The target is the bacterial chemotaxis protein MotB.

Target sequence: MLEIQDQILFDSGRAEIRQEAQVLLQKVAGIIAEVPNQIVVEGHTDNVPINTAQFPSNWELSVSRAVRVVRFFSEQQKLPAKRFIASGHGEFQPVATNLTVAGRAQNRRVNIIISDLNFLDGETRQNE

Starting binder: RMFRSLEEVIRAMLEAFLYLSEEKGFRVRLTIAILAEPPPNGGVLRDENGRPLSPAEFDRLIASIDEPGVYRFRFRNLAFTLRLERRQ

Modelled complex:
């Protein structure tokens, strides 16, 4: 069995992108390269507390994860840097219950958001 | 025949985004959520009720959308959300 685990972008408590996840992100980059749209990358965590020197809270962890993905797209995949916004939401935008292992796994995620807004207009306002 | 790869599904989602925005005139936001763990039965594209969707069924679903809303799909460790609003 040689399939790469697609769901794991990061090890627990770390912002470095796992090598297996880089293949997935390369595929995403190839497809978003075909359109000019603004790309927002959002980091999200589960509710398990973190407090390290590097990441005092889930806020810092979530932002750092988003930044690492944006840098992968812009620096390694050579997409125009001006297309990207990185943001972090800490633990405060759950998509599943934090009471279960499975729910927390769903909350540990990165969102890649493609909007019909043209980023050349320079706006970073939320238009949801 | 079912979707067979991440590339095929991501492309179909992007094409749906463009169609809903450019042809149907919605304001559209496509979110690709990369999740830490795949759900059970994640090897086929599924709607929010867990129903498998072929490419033809997905295209038919997208073409049938006439109202604002939030449309969710899942494939392996990817969750997709198309959020549609009427343009202001």
């Amino acid at each position: 069995m040689l399939e790469i685990q697609d769901q794991i972008l990061f090890d627990s408590g770390r912002a470095e992108i796992r090598q297996e996840a880089q293949v997935l992100l390369q595929k995403v980059a190839g497809i978003i390269a075909e359109v000019p749209n603004q790309i927002v990358v959002e980091g999200h965590t589960d509710n398990v507390p973190i407090n390290t020197a590097q990441f005092p809270s889930n806020w810092e962890l979530s932002v750092s994860r988003a930044v690492r993905v944006v840098r992968f797209f812009s620096e390694q995949q050579k997409l125009p840097a001006k297309r990207f916004i990185a943001s972090g939401h800490g633990e405060f935008q759950p998509v599943a219950t934090n009471l279960t292992v499975a729910g927390r796994a769903q909350n540990r995620r990165v969102n890649i958001i493609i909007s019909d807004l043209n980023f050349l207009d320079g706006e970073t306002r939320q238009n949801e | 025949r079912m979707f067979r790869s991440l590339e095929e599904v991501i492309r179909a989602m992007l094409e749906a985004f463009l169609y809903l925005s450019e042809e149907k005139g919605f304001r559209v936001r496509l979110t690709i959520a990369i999740l830490a763990e795949p759900p059970p039965n994640g090897g086929v594209l599924r709607d929010e009720n867990g129903r498998p969707l072929s490419p033809a069924e997905f295209d038919r679903l997208i073409a049938s959308i006439d109202e604002p809303g939030v449309y969710r799909f899942r494939f392996r460790n990817l969750a997709f959300t198309l959020r549609l609003e009427r343009r202001q």

Every structure and binding effect described here is a computational prediction, not a measurement.

## Mutant 1: Helix and strand

What do S21H in the binder's first helix and V28H and R29L in its first strand do?

Result: The mutant ranks far lower than the starting design, our current lead. H28 hydrogen-bonds to target D116, but the backbone pairing there disappears, as does binder R87's salt bridge to D116. Those losses may outweigh L29's added contact with target S115.

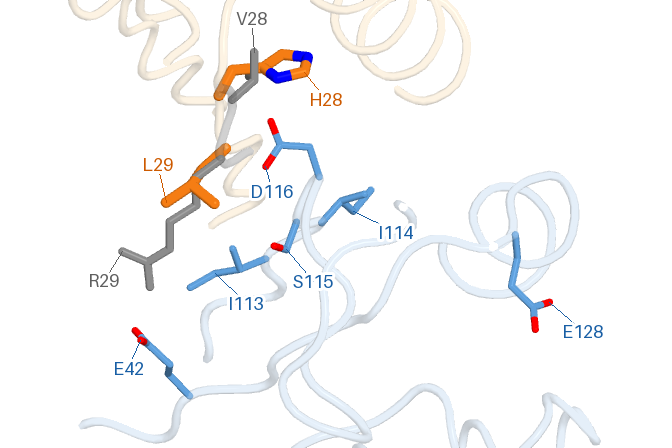
R29L and V28H near target I113 to D116, with old side chains gray, new ones orange and target residues blue. Here and below, any dashes link polar atoms that lie close in one sampled model; the text goes by what most predictions agree on, which may be fewer bonds.

## Mutant 2: Toward the C-terminus

How does R29L fare with E85Q in the third strand and R87M in the tail?

Result: It ranks lower. L29 trades target I113 for S115 and F119, which Q85 only grazes. Uncharged M87 cannot keep the salt bridge to target D116, a plausible cost.

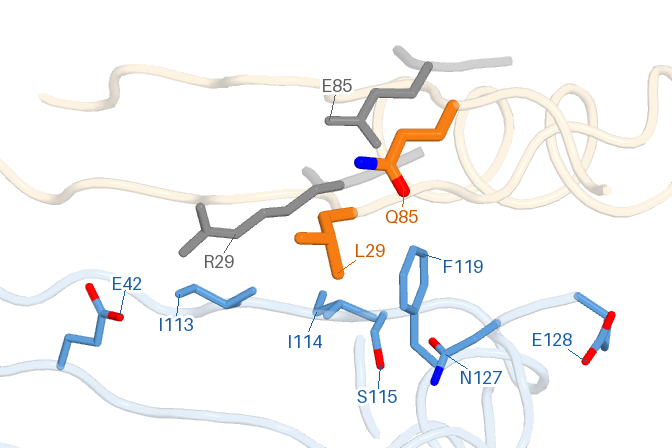
R29L and E85Q near target I113, S115 and F119.

## Mutant 3: Along the helix

What follows from L6H, F17P and S21H in the first helix?

Result: Binding is predicted to weaken sharply. H6 meets target L24, but P17 touches only L117, where phenylalanine covered N37 and I114 to D116. Proline may also distort the helix, which loses its grip on target V35 and its salt bridge to K27.

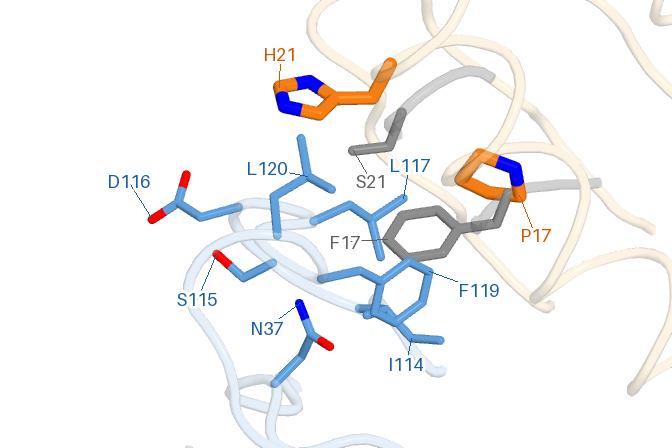
F17P and S21H near target N37 and I114 to L117.

## Mutant 4: Helix and loops

What about L18E in the helix, with F26M and E37M in loops?

Result: The combination is predicted to be deleterious. Charged E18 hardly reaches hydrophobic target V35, on which leucine rested, and M37 gives up target A105. M26, like the phenylalanine before it, only skims target D116.

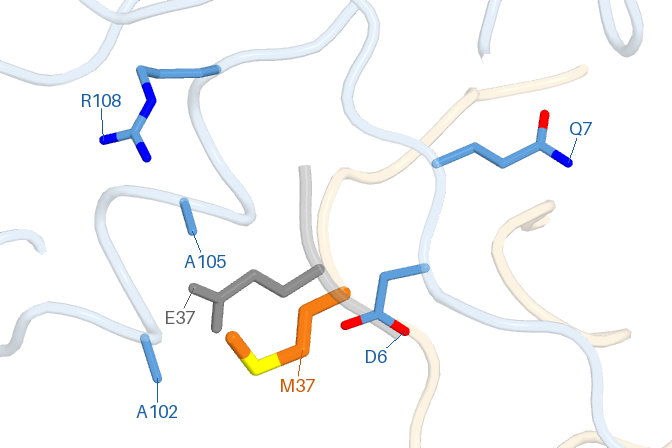
E37M near target D6, A105 and R108.

## Mutant 5: The third strand

Does T81I make a difference?

Result: It is predicted to be neutral and is not kept. Neither side chain holds a contact with MotB, though binder L6 and I10 gain contacts with target L24 and V28.

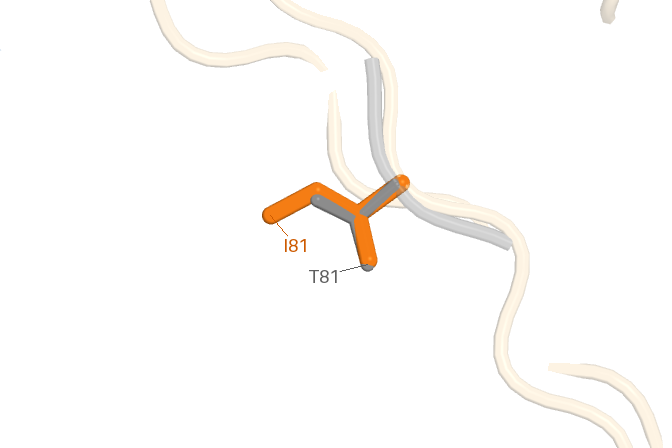
T81I, with no target residue close enough to draw.

## Mutant 6: Position 17

What happens with F17L alone?

Result: The mutant ranks far worse. Leucine still touches target I114 and S115 but loses N37 and D116, and binder L18 comes off target V35. This lone substitution suggests that the site needs the ring's broad surface as well as its hydrophobicity.

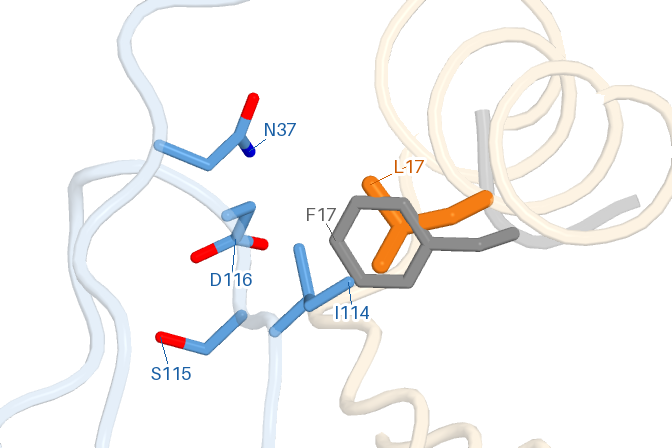
F17L beside target N37, I114, S115 and D116.

## Mutant 7: Positions 11, 17 and 37

How do R11W and F17V in the helix combine with E37S in the loop?

Result: They are predicted to weaken binding greatly. The binder docks differently, with W11 against target G30, I31 and E34 in place of arginine's salt bridge to E34. Neither V17 nor S37 keeps a stable contact, and losing the ring again seems a likely contributor.

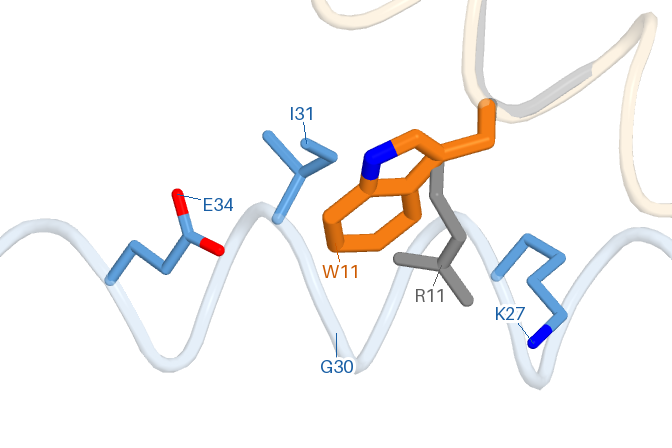
R11W near target G30, I31 and E34, with the old binder laid onto the new pose.

## Mutant 8: Position 18

What does L18Y do in the helix?

Result: It ranks lower. Tyrosine keeps target V35 and adds a hydrogen bond to N37, but binder L14 loses V35 and binder F17 loses N37. The larger side chain appears to displace its neighbors.

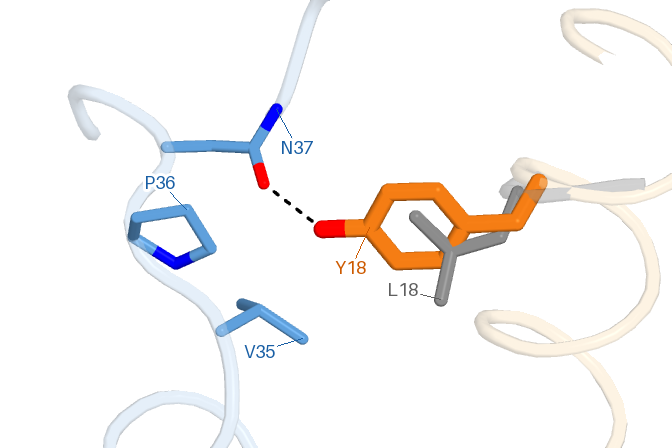
L18Y beside target V35, P36 and N37.

## Mutant 9: Position 39

Does P39D, in the loop after the first strand, matter?

Result: It is predicted to be beneficial, and this mutant becomes the current lead. Neither residue has a lasting contact with MotB, so the contacts leave the gain unexplained.

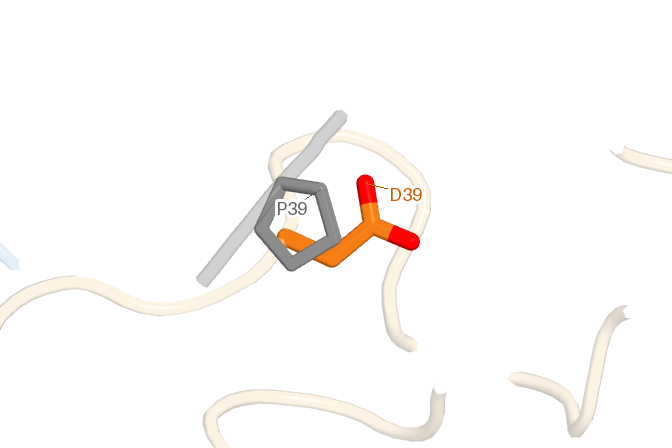
P39D, with no target residue within drawing range.

## Mutant 10: Loop and strand

What comes of F26Y in a loop, plus I32M and A33V in the first strand?

Result: The mutant ranks far below the current lead. M32 retains backbone pairing with target I112, and V33 meets target R109. However, binder L35 loses R109 and binder S21 loses a hydrogen bond to target D116, hinting at a poorer fit along the strand.

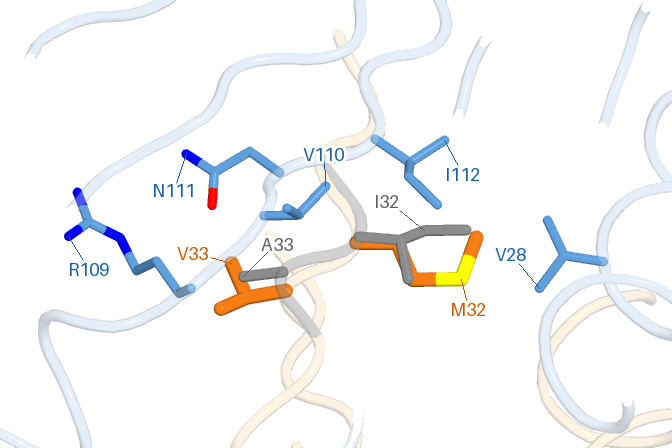
I32M and A33V near target V28 and R109 to I112.

## Mutant 11: Positions 28, 36 and 78

How do V28I and A36M, at either end of that strand, fare with L78D in the third?

Result: The predicted effect is strongly deleterious. M36 adds contacts with target F10, R65 and R109, but I28 loses valine's hydrogen bonds to target D116. Charged D78 abandons target L24, a more natural partner for leucine.

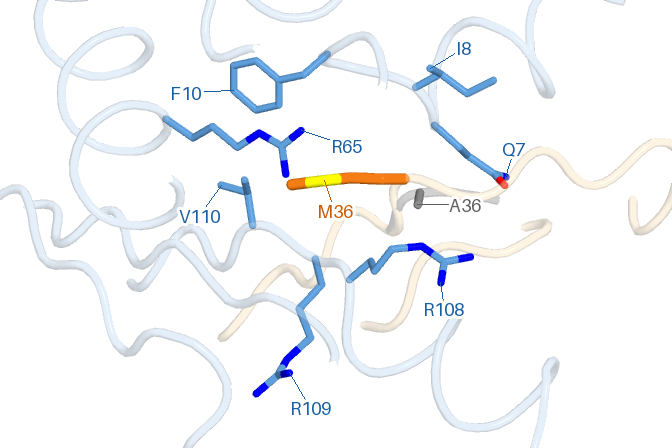
A36M among target F10, R65, R108 and R109.

## Mutant 12: Positions 14, 29 and 33

What do L14K in the helix and R29A and A33S in the strand bring?

Result: The mutant ranks higher and takes over as the current lead. K14 gives up target V35 but stays against I31 and forms a salt bridge with E34, a setting suited to lysine's greasy stem and charged tip. A29 touches target S115 instead of I113, and S33's hydroxyl bonds to target N111. Their separate contributions are unknown.

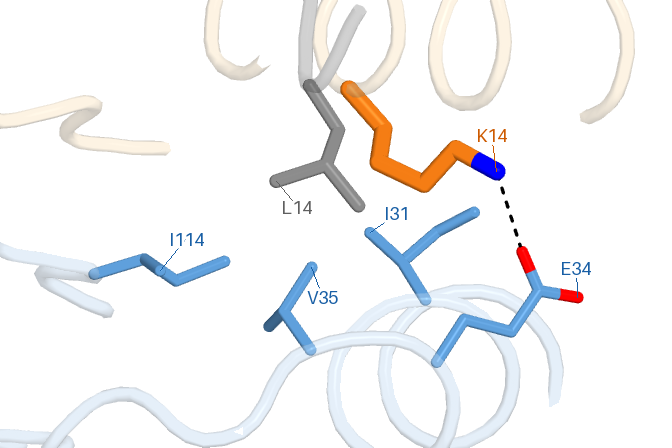
L14K beside target I31, E34 and V35.

## Mutant 13: Strand and tail

What happens with V28A and I32R in the strand and Q88N at the C-terminus?

Result: The mutant ranks far worse. No reliable binding arrangement emerges, so its contacts cannot be read. One possibility is that arginine brings charge into the hydrophobic surroundings of target V28 and I112.

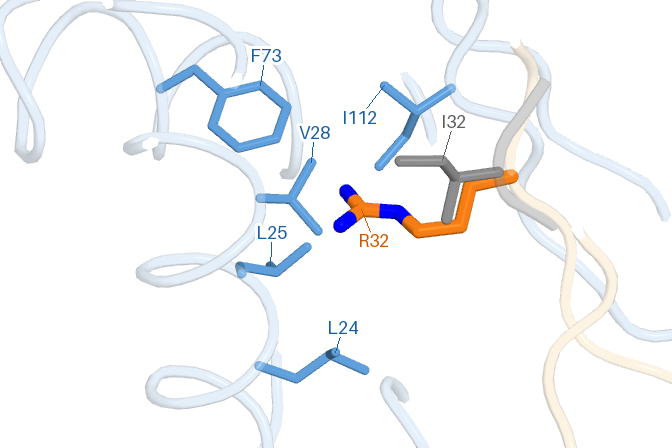
I32R near target L24, V28 and I112, with the mutant laid onto the earlier design's pose.

## Mutant 14: Three neighbors

What about the consecutive strand substitutions L30A, T31V and I32K?

Result: Predicted binding weakens greatly, and again the binder cannot be placed with confidence. In the current lead, this stretch pairs with target I112 and I114. Shrinking L30 and putting a charge at 32 could each undermine it.

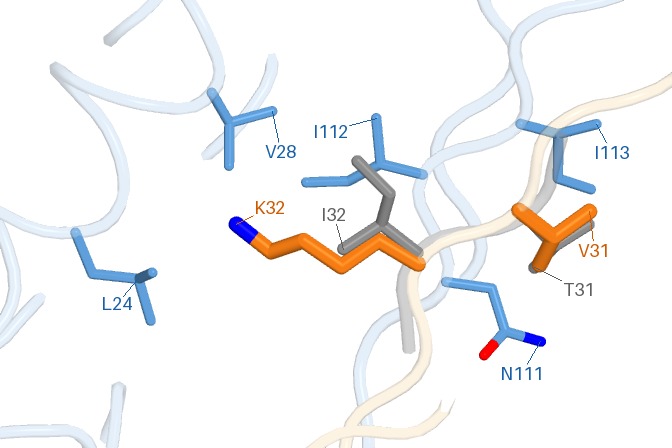
I32K and T31V near target N111, I112 and I113, with the mutant superimposed on the earlier pose.

## Mutant 15: Positions 10, 77 and 78

How does I10Q in the helix work with N77S and L78I, where the third strand begins?

Result: The mutant ranks lower. Q10 touches target K27 as well as I31, and I78 keeps target L24, but the shorter S77 loses asparagine's hydrogen bond to the backbone of target Q7. That loss, or a polar group against I31, may be responsible.

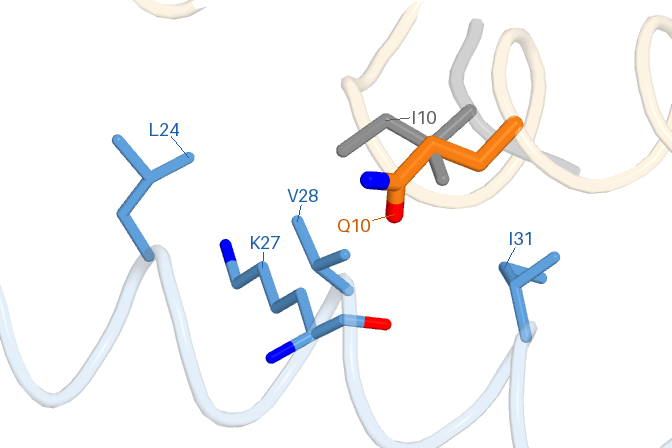
I10Q near target K27, V28 and I31.

## Mutant 16: Position 21

What does S21R do by itself in the helix?

Result: It is predicted to be neutral, so the current lead stands. Arginine replaces serine's hydrogen bond to target D116 with a salt bridge. Meanwhile binder R87 loses its own bridge to D116 and binder L18 leaves target V35, perhaps canceling the benefit.

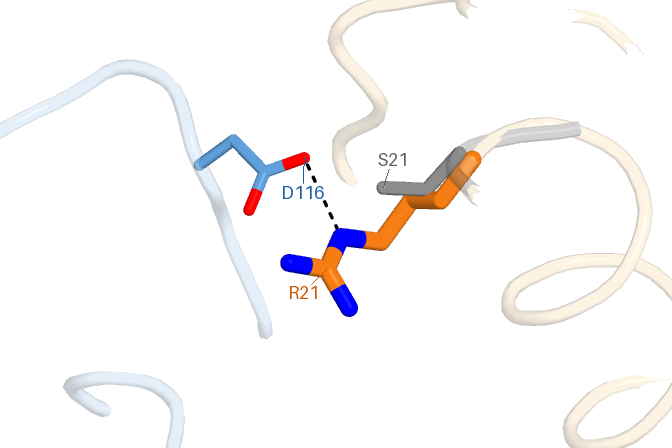
S21R beside target D116.

## Mutant 17: Positions 10, 21 and 36

And if S21R comes with I10L in the helix and A36E in the loop?

Result: The trio is predicted to strengthen binding and becomes the current lead. L10 spreads across target K27, V28 and I31, where isoleucine met only I31. E36 forms a salt bridge with target R108 and touches I8, while binder E37 gains hydrogen bonds to target A105 and Q106. R21 again bridges to target D116, but its neutral showing alone suggests the gain involves the other substitutions.

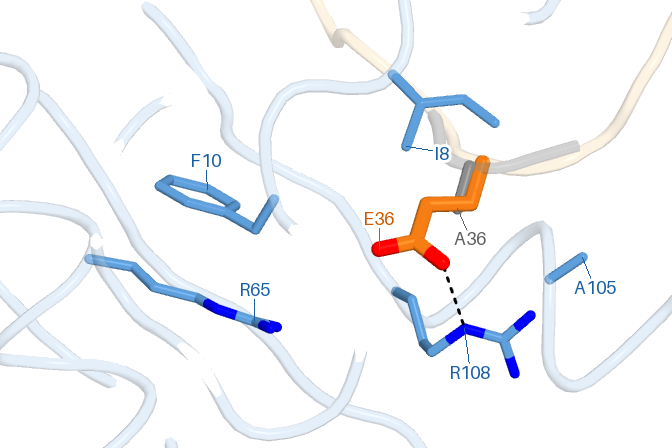
A36E near target I8, A105 and R108.

## Mutant 18: Mid-strand

What follows from T31I, I32Y and S33H?

Result: The mutant ranks much lower. Local contacts survive, and Y32 adds packing against target V28 and I112. Further along, binder E36 and E37 lose their backbone bonds to the target's A105–R108 stretch, suggesting that the added bulk pushes the loop away.

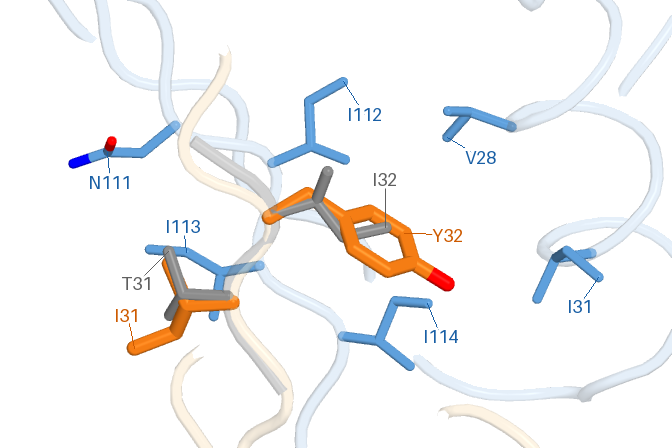
I32Y and T31I near target V28 and N111 to I113.

## Mutant 19: Helix and third strand

How does L10D in the helix fare with L78F and E85Y in the third strand?

Result: The combination is predicted to be highly deleterious. F78 and Y85 lie against target L24 and L117, respectively, but D10 retains only I31, losing K27 and V28. A short, charged side chain probably suits this patch poorly. Binder E36 and E37 also lose backbone bonds to target A105.

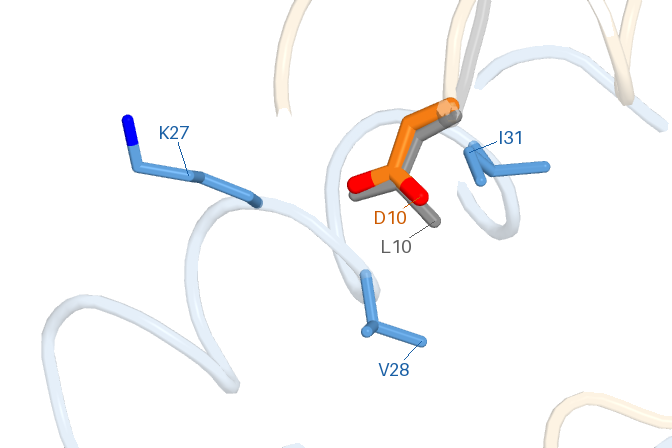
L10D beside target K27, V28 and I31.

## The final design

Mutant 17 is the best overall, ranking far higher than the start with a confidently predicted interface. It carries I10L, L14K, S21R, R29A, A33S, A36E and P39D.

Final binder: RMFRSLEEVLRAMKEAFLYLREEKGFRVALTISILEEPDPNGGVLRDENGRPLSPAEFDRLIASIDEPGVYRFRFRNLAFTLRLERRQ

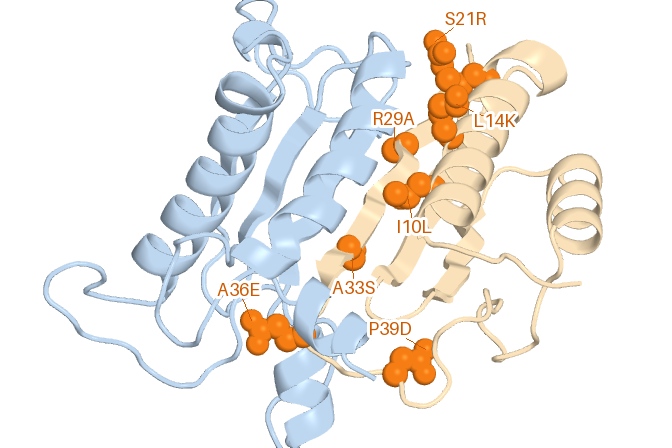
The final complex, with the target pale blue, the binder pale orange and side chains that differ from the start as orange spheres.

## What MotB wants

The predictions favor a binder strand, residues 28 to 34, paired backbone to backbone with target V110 through D116. They favor keeping V28, L30 and I32. Every mutant altering I32 ranks far lower, though always with other substitutions present.

On the helix, the preferred set is leucine at 10 against target V28 and I31, phenylalanine at 17 against N37 and I114, and leucine at 18 against V35. F17 has the clearest support from a single substitution.

Around this core, the predictions favor complementary polar groups: binder E7 with target K27, K14 with E34, S33 with N111, E36 with R108, and R21 and R87 with D116. Most were never tested individually, and aspartate at 39 is favored without an evident contact.

They disfavor charge at 10, 18 or 32, a smaller side chain at 17, and added bulk at 18 or mid-strand, where new contacts come with losses nearby.